# Side-chain changes in an antibody Fv directed at a Streptomyces NAD(P)-binding domain

The target is an NAD(P)-binding domain-containing protein from Streptomyces.

Target sequence: MERIGIIGVGEIGRAVVEGLSDGVEEPPEIHLSPRGARTAAELAGRYPNVRARAGNQDVVDGSDVVIVAVRPQDRAEALDALLVGLGRPGRPS

Starting Fv, with heavy and light chains each numbered sequentially: VH: QVQLVESGGGVVQPGRSLRLSCAASGFTFIISSMHWVRQAPGKGLEWVAIIKFDGSNKYYADSVKGRFTISRDNSKNTLHLQMNSLRAEDTAIYYCARLSSLDNPLIIFTKNYVWGQGTTVTVSS VL: QSVLTQPPSVSEAPRQRVTISCSGSSSFIGSNYINWYQQFPGKAPKLLIYYDRVRPSGVSDRFSGSKSGTSASLAISGLQSEDEAYYYCAAWDYSLNRYVFGGGTKLTVL

Modelled complex:
């Protein structure tokens, strides 16, 4: 099962976590970015498969799939950060 | 392990139909947009179709629009391509693939991009 | 009329550096990320580069991608005989909602 990272834990990010976790017998491991910390903490408390991470790089490093669920105006910055993380050498998948 | 396995290829006469299937394992299929790509003998890669992760948006190459239908069954982790009104120029190896693209309003990245081994479709008169 | 144009073939000696070009309109190249695929005869393609320059896990740092103006480039340094393959550039066309492949380039290591 791929580990799933979510950058941007607003309404879209919450819906993705809930869709992957509610009523699912073996839900995937989910790592949430620290942005939107109240929502991230709430979801991490509700779902045992969900963890709030210290930073975006921790999300990228711990994940096999990364979903960028941020506002349109924030997407370029979030994408640049992800591209740096995805280009890191030597991480086995 | 991440894997895609195509099936359903064969030899058919022009004007007939075939249905291709692709079984996915080792990755989270329900959040993945999926593609069909074909390659005619001795030719380059030609994109055929995409279906978005929730099944709501489908797009096709002009060469197959109106004849081919892409579909998915998320409960079985399977992708399908219904090919109607087949023509000689549809002869190719057909691959299912998890391609690298930003084709989704939820920008989805993966470290596991994969192609299947392909299934051969021959349309001969 | 290909949206992405590649030379049909390139060749270079072992241990040297080769560059494979992928040309398009400035609006297409500037608006869409370029991916690169490697394909050996009889095998399925494999992703080498995505988002213009990002290497997936397991791809050698001898492979690099870049993009400028009307073209994208795949560079292969320290050329080895096992690099002989076909190389395709590709992109998702956001304006037309379609995936586009270049015509492919055969790399020969002399």
């Amino acid at each position: 099962m791929e580990r799933i990272g979510i950058i941007g834990v607003g309404e879209i990010g919450r819906a993705v976590v809930e869709g992957l976790s509610d009523g699912v017998e073996e839900p995937p491991e989910i790592h949430l970015s620290p942005r939107g910390a109240r929502t991230a903490a709430e979801l991490a408390g509700r779902y045992p498969n969900v963890r709030a991470r210290a930073g975006n790089q921790d999300v990228v490093d711990g994940s096999d799939v990364v979903i960028v669920a941020v506002r349109p105006q924030d997407r370029a910055e979030a994408l640049d950060a992800l591209l740096v993380g995805l280009g890191r050498p030597g991480r086995p998948s | 392990q991440v894997q895609l396995v195509e099936s359903g290829g064969g030899v058919v006469q022009p004007g007939r139909s075939l249905r291709l299937s692709c079984a996915a394992s080792g990755f989270t299929f329900i959040i993945s947009s999926m593609h069909w790509v074909r390659q005619a003998p001795g030719k380059g890669l030609e994109w055929v179709a995409i279906i978005k992760f929730d099944g709501s948006n489908k797009y096709y190459a002009d060469s197959v629009k109106g004849r081919f239908t892409i579909s998915r069954d998320n409960s079985k982790n399977t992708l399908h391509l219904q090919m109607n009104s087949l023509r000689a120029e549809d002869t190719a190896i057909y691959y299912c693939a998890r391609l690298s693209s930003l084709d989704n309003p939820l920008i989805i990245f993966t470290k596991n991009y994969v192609w299947g081994q392909g299934t051969t479709v021959t349309v001969s008169s | 009329q290909s949206v992405l144009t590649q030379p049909p073939s390139v060749s270079e000696a072992p241990r040297q550096r080769v560059t494979i070009s992928c040309s398009g309109s400035s609006s297409f190249i500037g608006s869409n990320y370029i991916n690169w695929y490697q394909q050996f005869p009889g095998k399925a393609p494999k992703l080498l580069i995505y988002y213009d320059r990002v290497r997936p896990s397991g791809v050698s740092d001898r492979f690099s991608g870049s993009k400028s103006g009307t073209s994208a480039s795949l560079a292969i340094s320290g050329l080895q005989s096992e690099d002989e393959a076909y190389y395709y550039c590709a992109a998702w066309d956001y304006s037309l909602n379609r995936y586009v492949f270049g015509g492919g380039t055969k790399l020969t290591v002399l």

All structures and effects on binding described here are computed predictions, not measurements.

## 1. Heavy I108E

The predicted affinity conferred by heavy I108E trails that of the parent sequence, here the starting design. The isoleucine lies lightly against target strand residues V65, V66 and I67, whereas the glutamate variant cannot be placed reliably on the target. A charge beside this hydrophobic stretch is probably costly to desolvate, and the change is dropped.

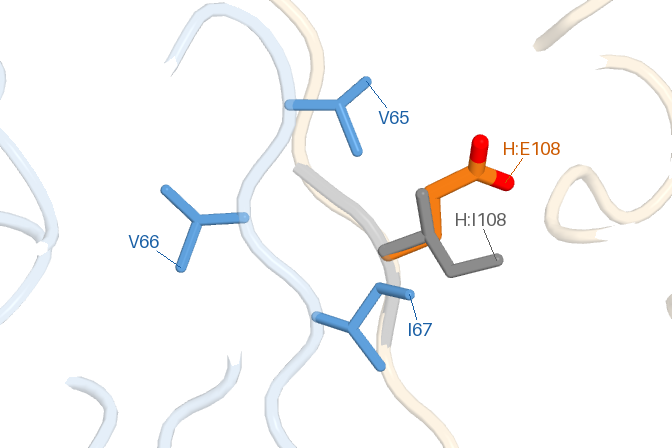
Heavy I108E, with the old side chain in gray, the new one in orange and target V65, V66 and I67 in blue. Each close-up shows one of several predicted models, with close polar atoms joined by dashes; the description keeps to bonds found in a majority of the models.

## 2. Heavy N112K

Following heavy N112K, predicted affinity is maintained at about the level of the parent sequence. The asparagine hydrogen-bonds to target E2, while the lysine rests against target D64 and forms a salt bridge with it. One polar interaction apparently substitutes for another, and the asparagine stays.

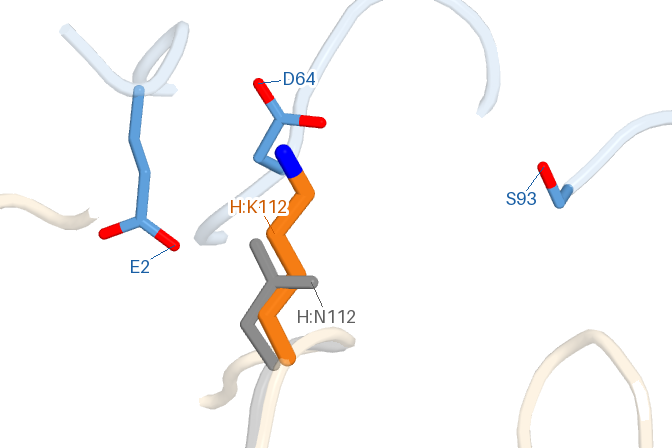
Heavy N112K with target E2, D64 and S93.

## 3. Heavy L106I

The change modeled here is heavy L106I, and it appears to leave binding unaffected. Leucine contacts target I12, I67 and A69, and its isomer keeps I12 and I67. This nonpolar patch seems to accept either branching pattern. Leucine is retained.

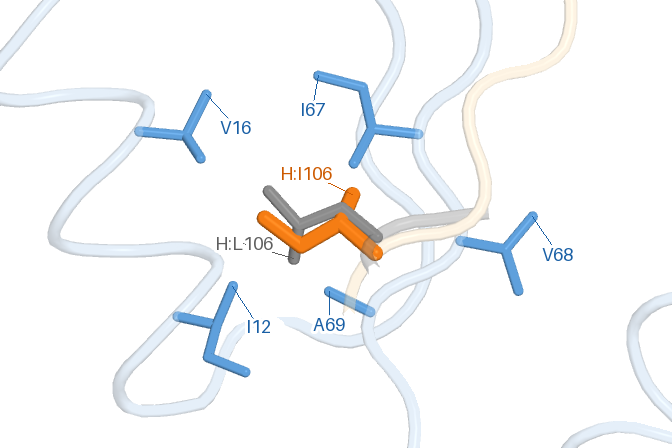
Heavy L106I with target I12, V16, I67, V68 and A69.

## 4. Heavy L106A and I108M

Together, heavy L106A and I108M are predicted to be binding-neutral. Alanine gives up the leucine's packing and only grazes target I67 and V68. Methionine, like the isoleucine before it, sits loosely by target V65 and V66. The contacts do not explain why the lost packing costs so little, and neither change is kept.

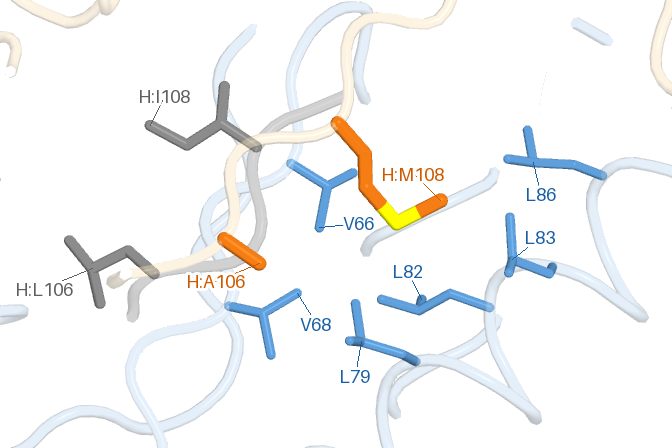
Heavy L106A and I108M, with the old binder superposed on the new pose, alongside target V66, V68, L79, L82, L83 and L86.

## 5. Heavy F109W

Heavy F109W is likely a wash for predicted binding. Both residues form a main-chain hydrogen bond with target V66 and contact L82 and L86, but the indole lies along target D64 to V66 instead of V68 and L79. Heavy K111 gains a salt bridge to target D64 and loses its bond to the S63 backbone, while light V54 parts from target L86. These exchanges seem to cancel, and phenylalanine remains.

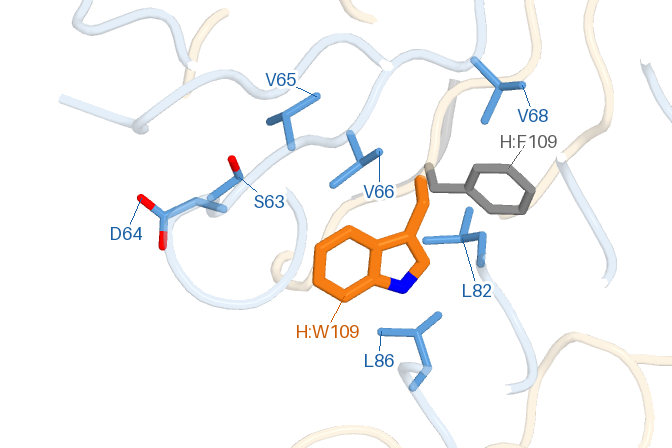
Heavy F109W with target S63 to V66, V68, L82 and L86.

## 6. Heavy T28L

With heavy T28L, the modeled interaction is essentially undisturbed. This CDR-H1 residue bonds to target E2 through its backbone, so leucine can preserve that bond. It also keeps the contact with target I4 and adds packing against E2. The extra nonpolar surface brings no evident benefit, and the change is not adopted.

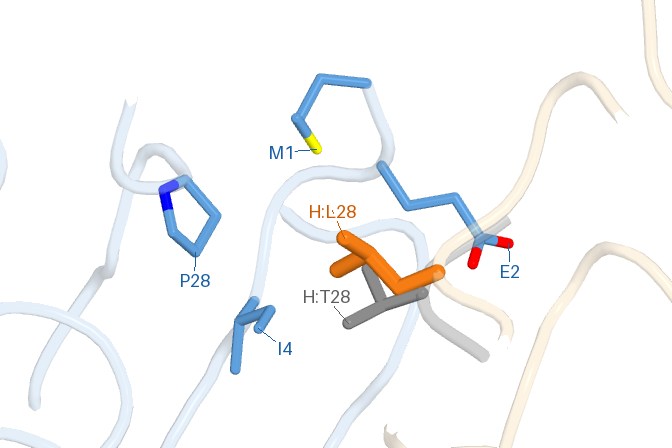
Heavy T28L with target M1, E2, I4 and P28.

## 7. Heavy I31W

The computed affinity with heavy I31W falls below that of the parent sequence. Isoleucine fits against target I4, V65 and I67, an aliphatic cluster on the strands, while the tryptophan variant has no dependable binding geometry. The rigid indole may be too large for the site, so isoleucine stays.

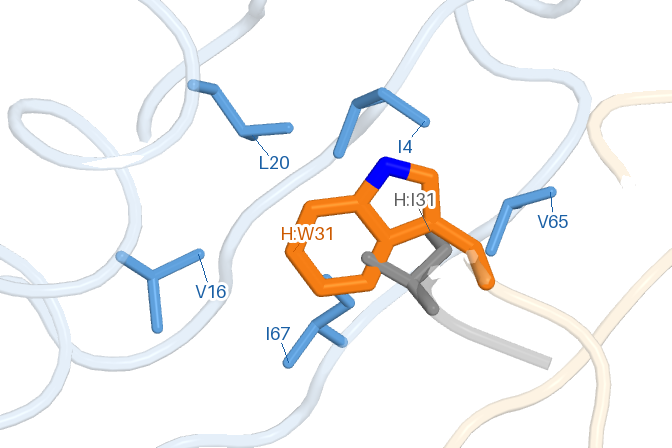
Heavy I31W with target I4, V16, L20, V65 and I67.

## 8. Heavy K52W and T110S

After heavy K52W and T110S, predicted affinity holds near that of the parent sequence. Heavy position 52, in CDR-H2, makes no persistent target contact as either residue. At heavy 110, the threonine's hydrogen bond to the target D64 backbone gives way to a serine contact with V65. This variant cannot separate the two effects, and the pair is set aside.

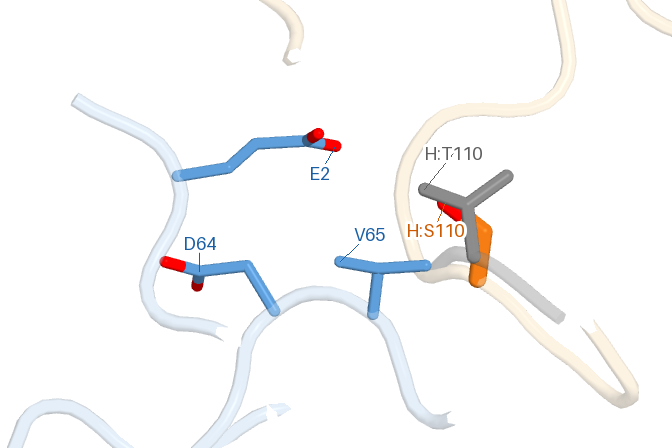
Heavy T110S with target E2, D64 and V65.

## 9. Heavy F109I

When heavy F109I is modeled, it appears to enhance binding. Isoleucine keeps the main-chain bond with target V66, but of the ring's contacts with target V68, L79, L82 and L86, only L82 survives. Packing therefore does not explain the gain. One possibility is that a β-branched residue favors the extended backbone needed to pair with the target strand. This variant becomes the parent sequence.

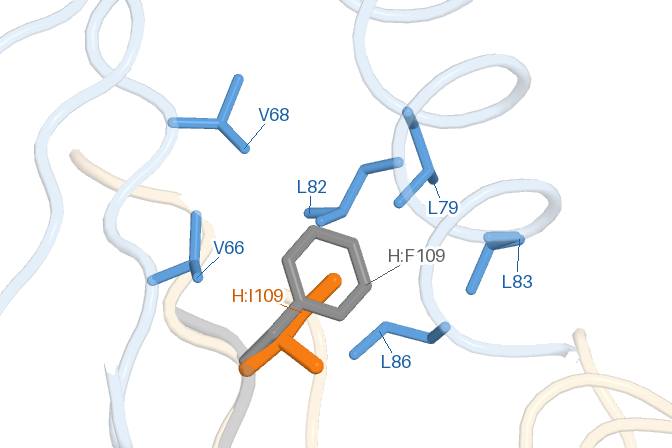
Heavy F109I with target V66, V68, L79, L82, L83 and L86.

## 10. Heavy T110S

Heavy T110S, made alone, is a predicted gain for binding. In the parent sequence, threonine hydrogen-bonds to target E2 and the D64 backbone, whereas serine merely brushes E2, D64 and V65. Heavy T28 and N112 each lose a hydrogen bond to target E2, and heavy K111 gains contact with target S63.

These contacts offer no clear reason for the gain. The same change was neutral in variant 8, alongside heavy W52 and F109, so its value probably depends on context. It is carried forward with heavy F109I.

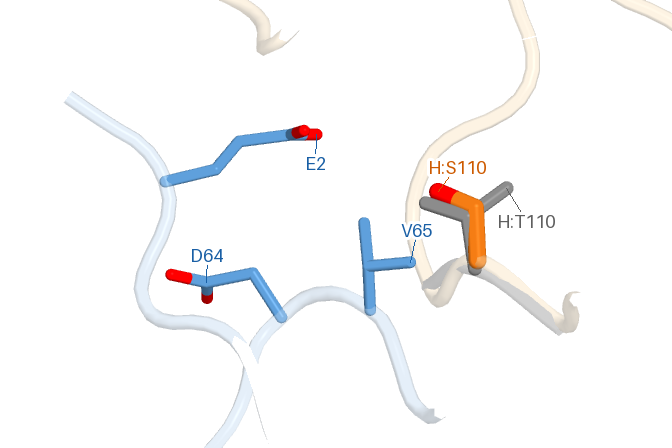
Heavy T110S beside target E2, D64 and V65.

## 11. Heavy I109P

Heavy I109P is likely a severe setback for predicted binding. The main-chain bond with target V66 and the contact with L82 disappear, leaving proline only glancing contact with target D64 and V65. The binder also shifts: among other rearrangements, heavy P105 loses its bond to target R75 and meets I12, and heavy F27 leaves target E2. Proline lacks an amide hydrogen and restricts the backbone, which plausibly breaks the strand pairing. The change is rejected.

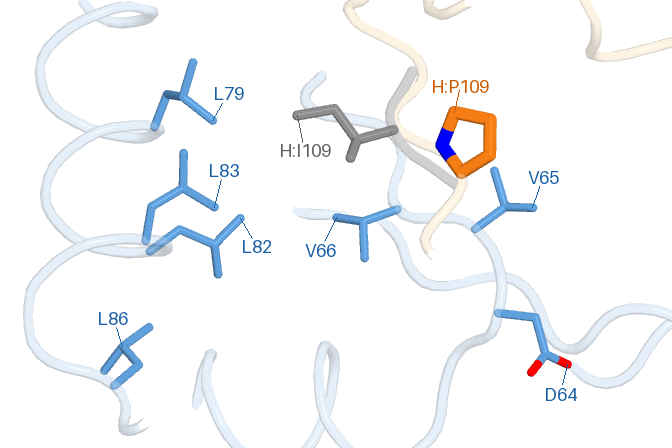
Heavy I109P with target D64 to V66, L79, L82, L83 and L86.

## 12. Light Y33P

Light Y33P leaves the computed strength of the interaction about where it was. The CDR-L1 tyrosine lies against target helix residues L79 and L83, while proline makes no lasting contact. Elsewhere, heavy I31 picks up target L20. The tyrosine's packing appears dispensable or readily offset, but the parent sequence is kept.

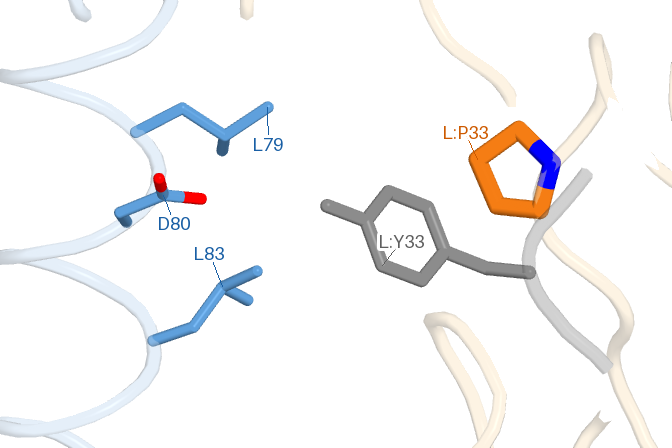
Light Y33P with target L79, D80 and L83.

## 13. Heavy I109Y

The predicted affinity conferred by heavy I109Y trails far behind that of the parent sequence. Tyrosine retains the bond with target V66 and the contact with L82, and even reaches L86. Heavy I31 gains target L20, and heavy N112 regains its bond to E2. However, heavy P105 loses its bond to target R75, and heavy K111 loses its bond to the target V60 backbone and its contact with S63. Accommodating the ring may unsettle CDR-H3 on both sides, and isoleucine stays.

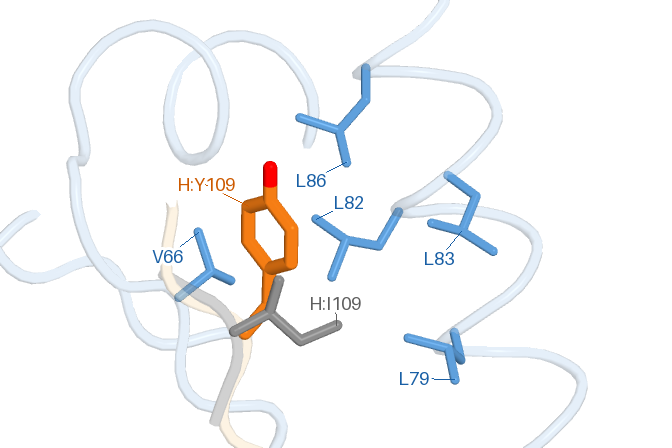
Heavy I109Y with target V66, L79, L82, L83 and L86.

## 14. Heavy L106R

Following heavy L106R, predicted affinity decreases sharply relative to the parent sequence. Leucine's packing against target I12, I67 and A69 is replaced by marginal contact with I12, I67 and V68. Since isoleucine is tolerated here, as is alanine in a paired change, the likely problem is a long, charged side chain on a nonpolar patch rather than lost packing alone. The change is discarded.

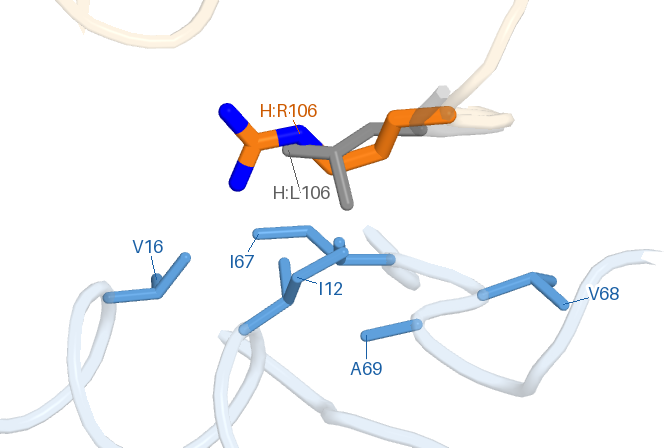
Heavy L106R with target I12, V16, I67, V68 and A69.

## 15. Heavy I107D and I109W

Modeled together, heavy I107D and I109W appear to impair binding greatly. In the parent sequence, heavy I107 pairs with the target V68 backbone and contacts V68, R75 and L79, while heavy I109 pairs with target V66 and contacts L82. The variant yields no trustworthy arrangement of the complex. Aspartate is an unlikely match for this largely hydrophobic surface, but tryptophan was neutral only against phenylalanine in an earlier parent sequence, so either change may contribute. Neither is kept.

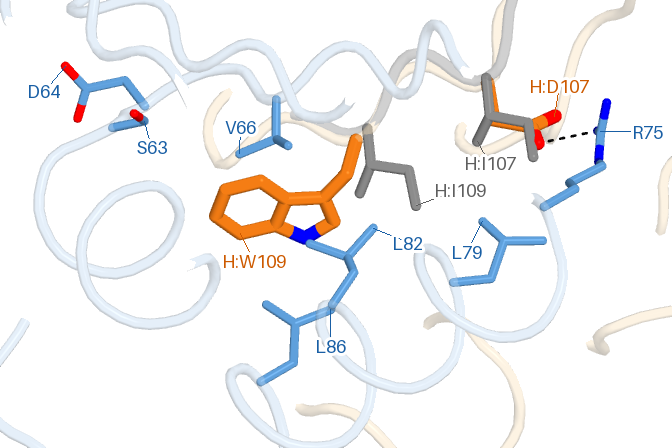
Heavy I107D and I109W with target S63, D64, V66, R75, L79, L82 and L86.

## 16. Heavy I107Y and light Y94S

Heavy I107Y with light Y94S is a computed gain for binding. The new tyrosine preserves the main-chain bond with target V68 and the contacts with V68, R75 and L79, and heavy I109 now also reaches target L79. Light position 94, in CDR-L3, has no stable target contact before or after. An aromatic ring could suit the neighboring arginine and leucine, but no variant isolates either change, so the credit belongs to the pair. Both are kept.

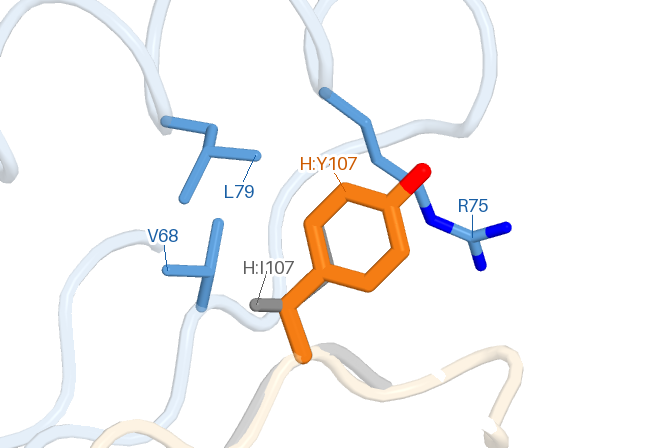
Heavy I107Y with target V68, R75 and L79.

## The resulting design and the target's preferences

Variant 16 is the best design overall, carrying heavy I107Y, F109I and T110S and light Y94S. Its predicted binding is far better than that of the starting design, and its interface is modeled with confidence.

Final sequence: VH: QVQLVESGGGVVQPGRSLRLSCAASGFTFIISSMHWVRQAPGKGLEWVAIIKFDGSNKYYADSVKGRFTISRDNSKNTLHLQMNSLRAEDTAIYYCARLSSLDNPLYIISKNYVWGQGTTVTVSS VL: QSVLTQPPSVSEAPRQRVTISCSGSSSFIGSNYINWYQQFPGKAPKLLIYYDRVRPSGVSDRFSGSKSGTSASLAISGLQSEDEAYYYCAAWDSSLNRYVFGGGTKLTVL

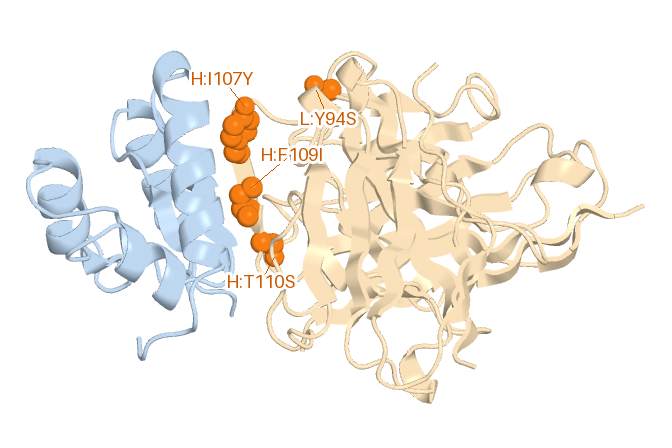
The final complex, with the target in pale blue, the binder in pale orange and the side chains that differ from the start as orange spheres.

The predictions favor a CDR-H3 that runs along the target strand, with heavy 107, 109 and 111 making main-chain hydrogen bonds to target V68, V66 and D64, respectively. Heavy P105 bonds to target R75 at one end, and heavy K111 to the target V60 and S63 backbone at the other. Around this core, heavy F27, T28 and R98 engage target E2, and the light chain covers target L79, L83 and L86.

Among the side chains tried, the predictions prefer isoleucine at heavy 109 and, in that background, serine at heavy 110. They favor nonpolar residues at heavy 106 and 108, isoleucine over tryptophan at heavy 31, and tyrosine at heavy 107 when accompanied by light S94. Heavy 28, heavy 112 and light 33 tolerate the changes made there.

They disfavor charge against the hydrophobic surface at heavy 106 and 108, and possibly 107, as well as proline or tyrosine at heavy 109. For this target, side chains that fit while preserving the backbone pairing appear to matter more than a longer list of contacts.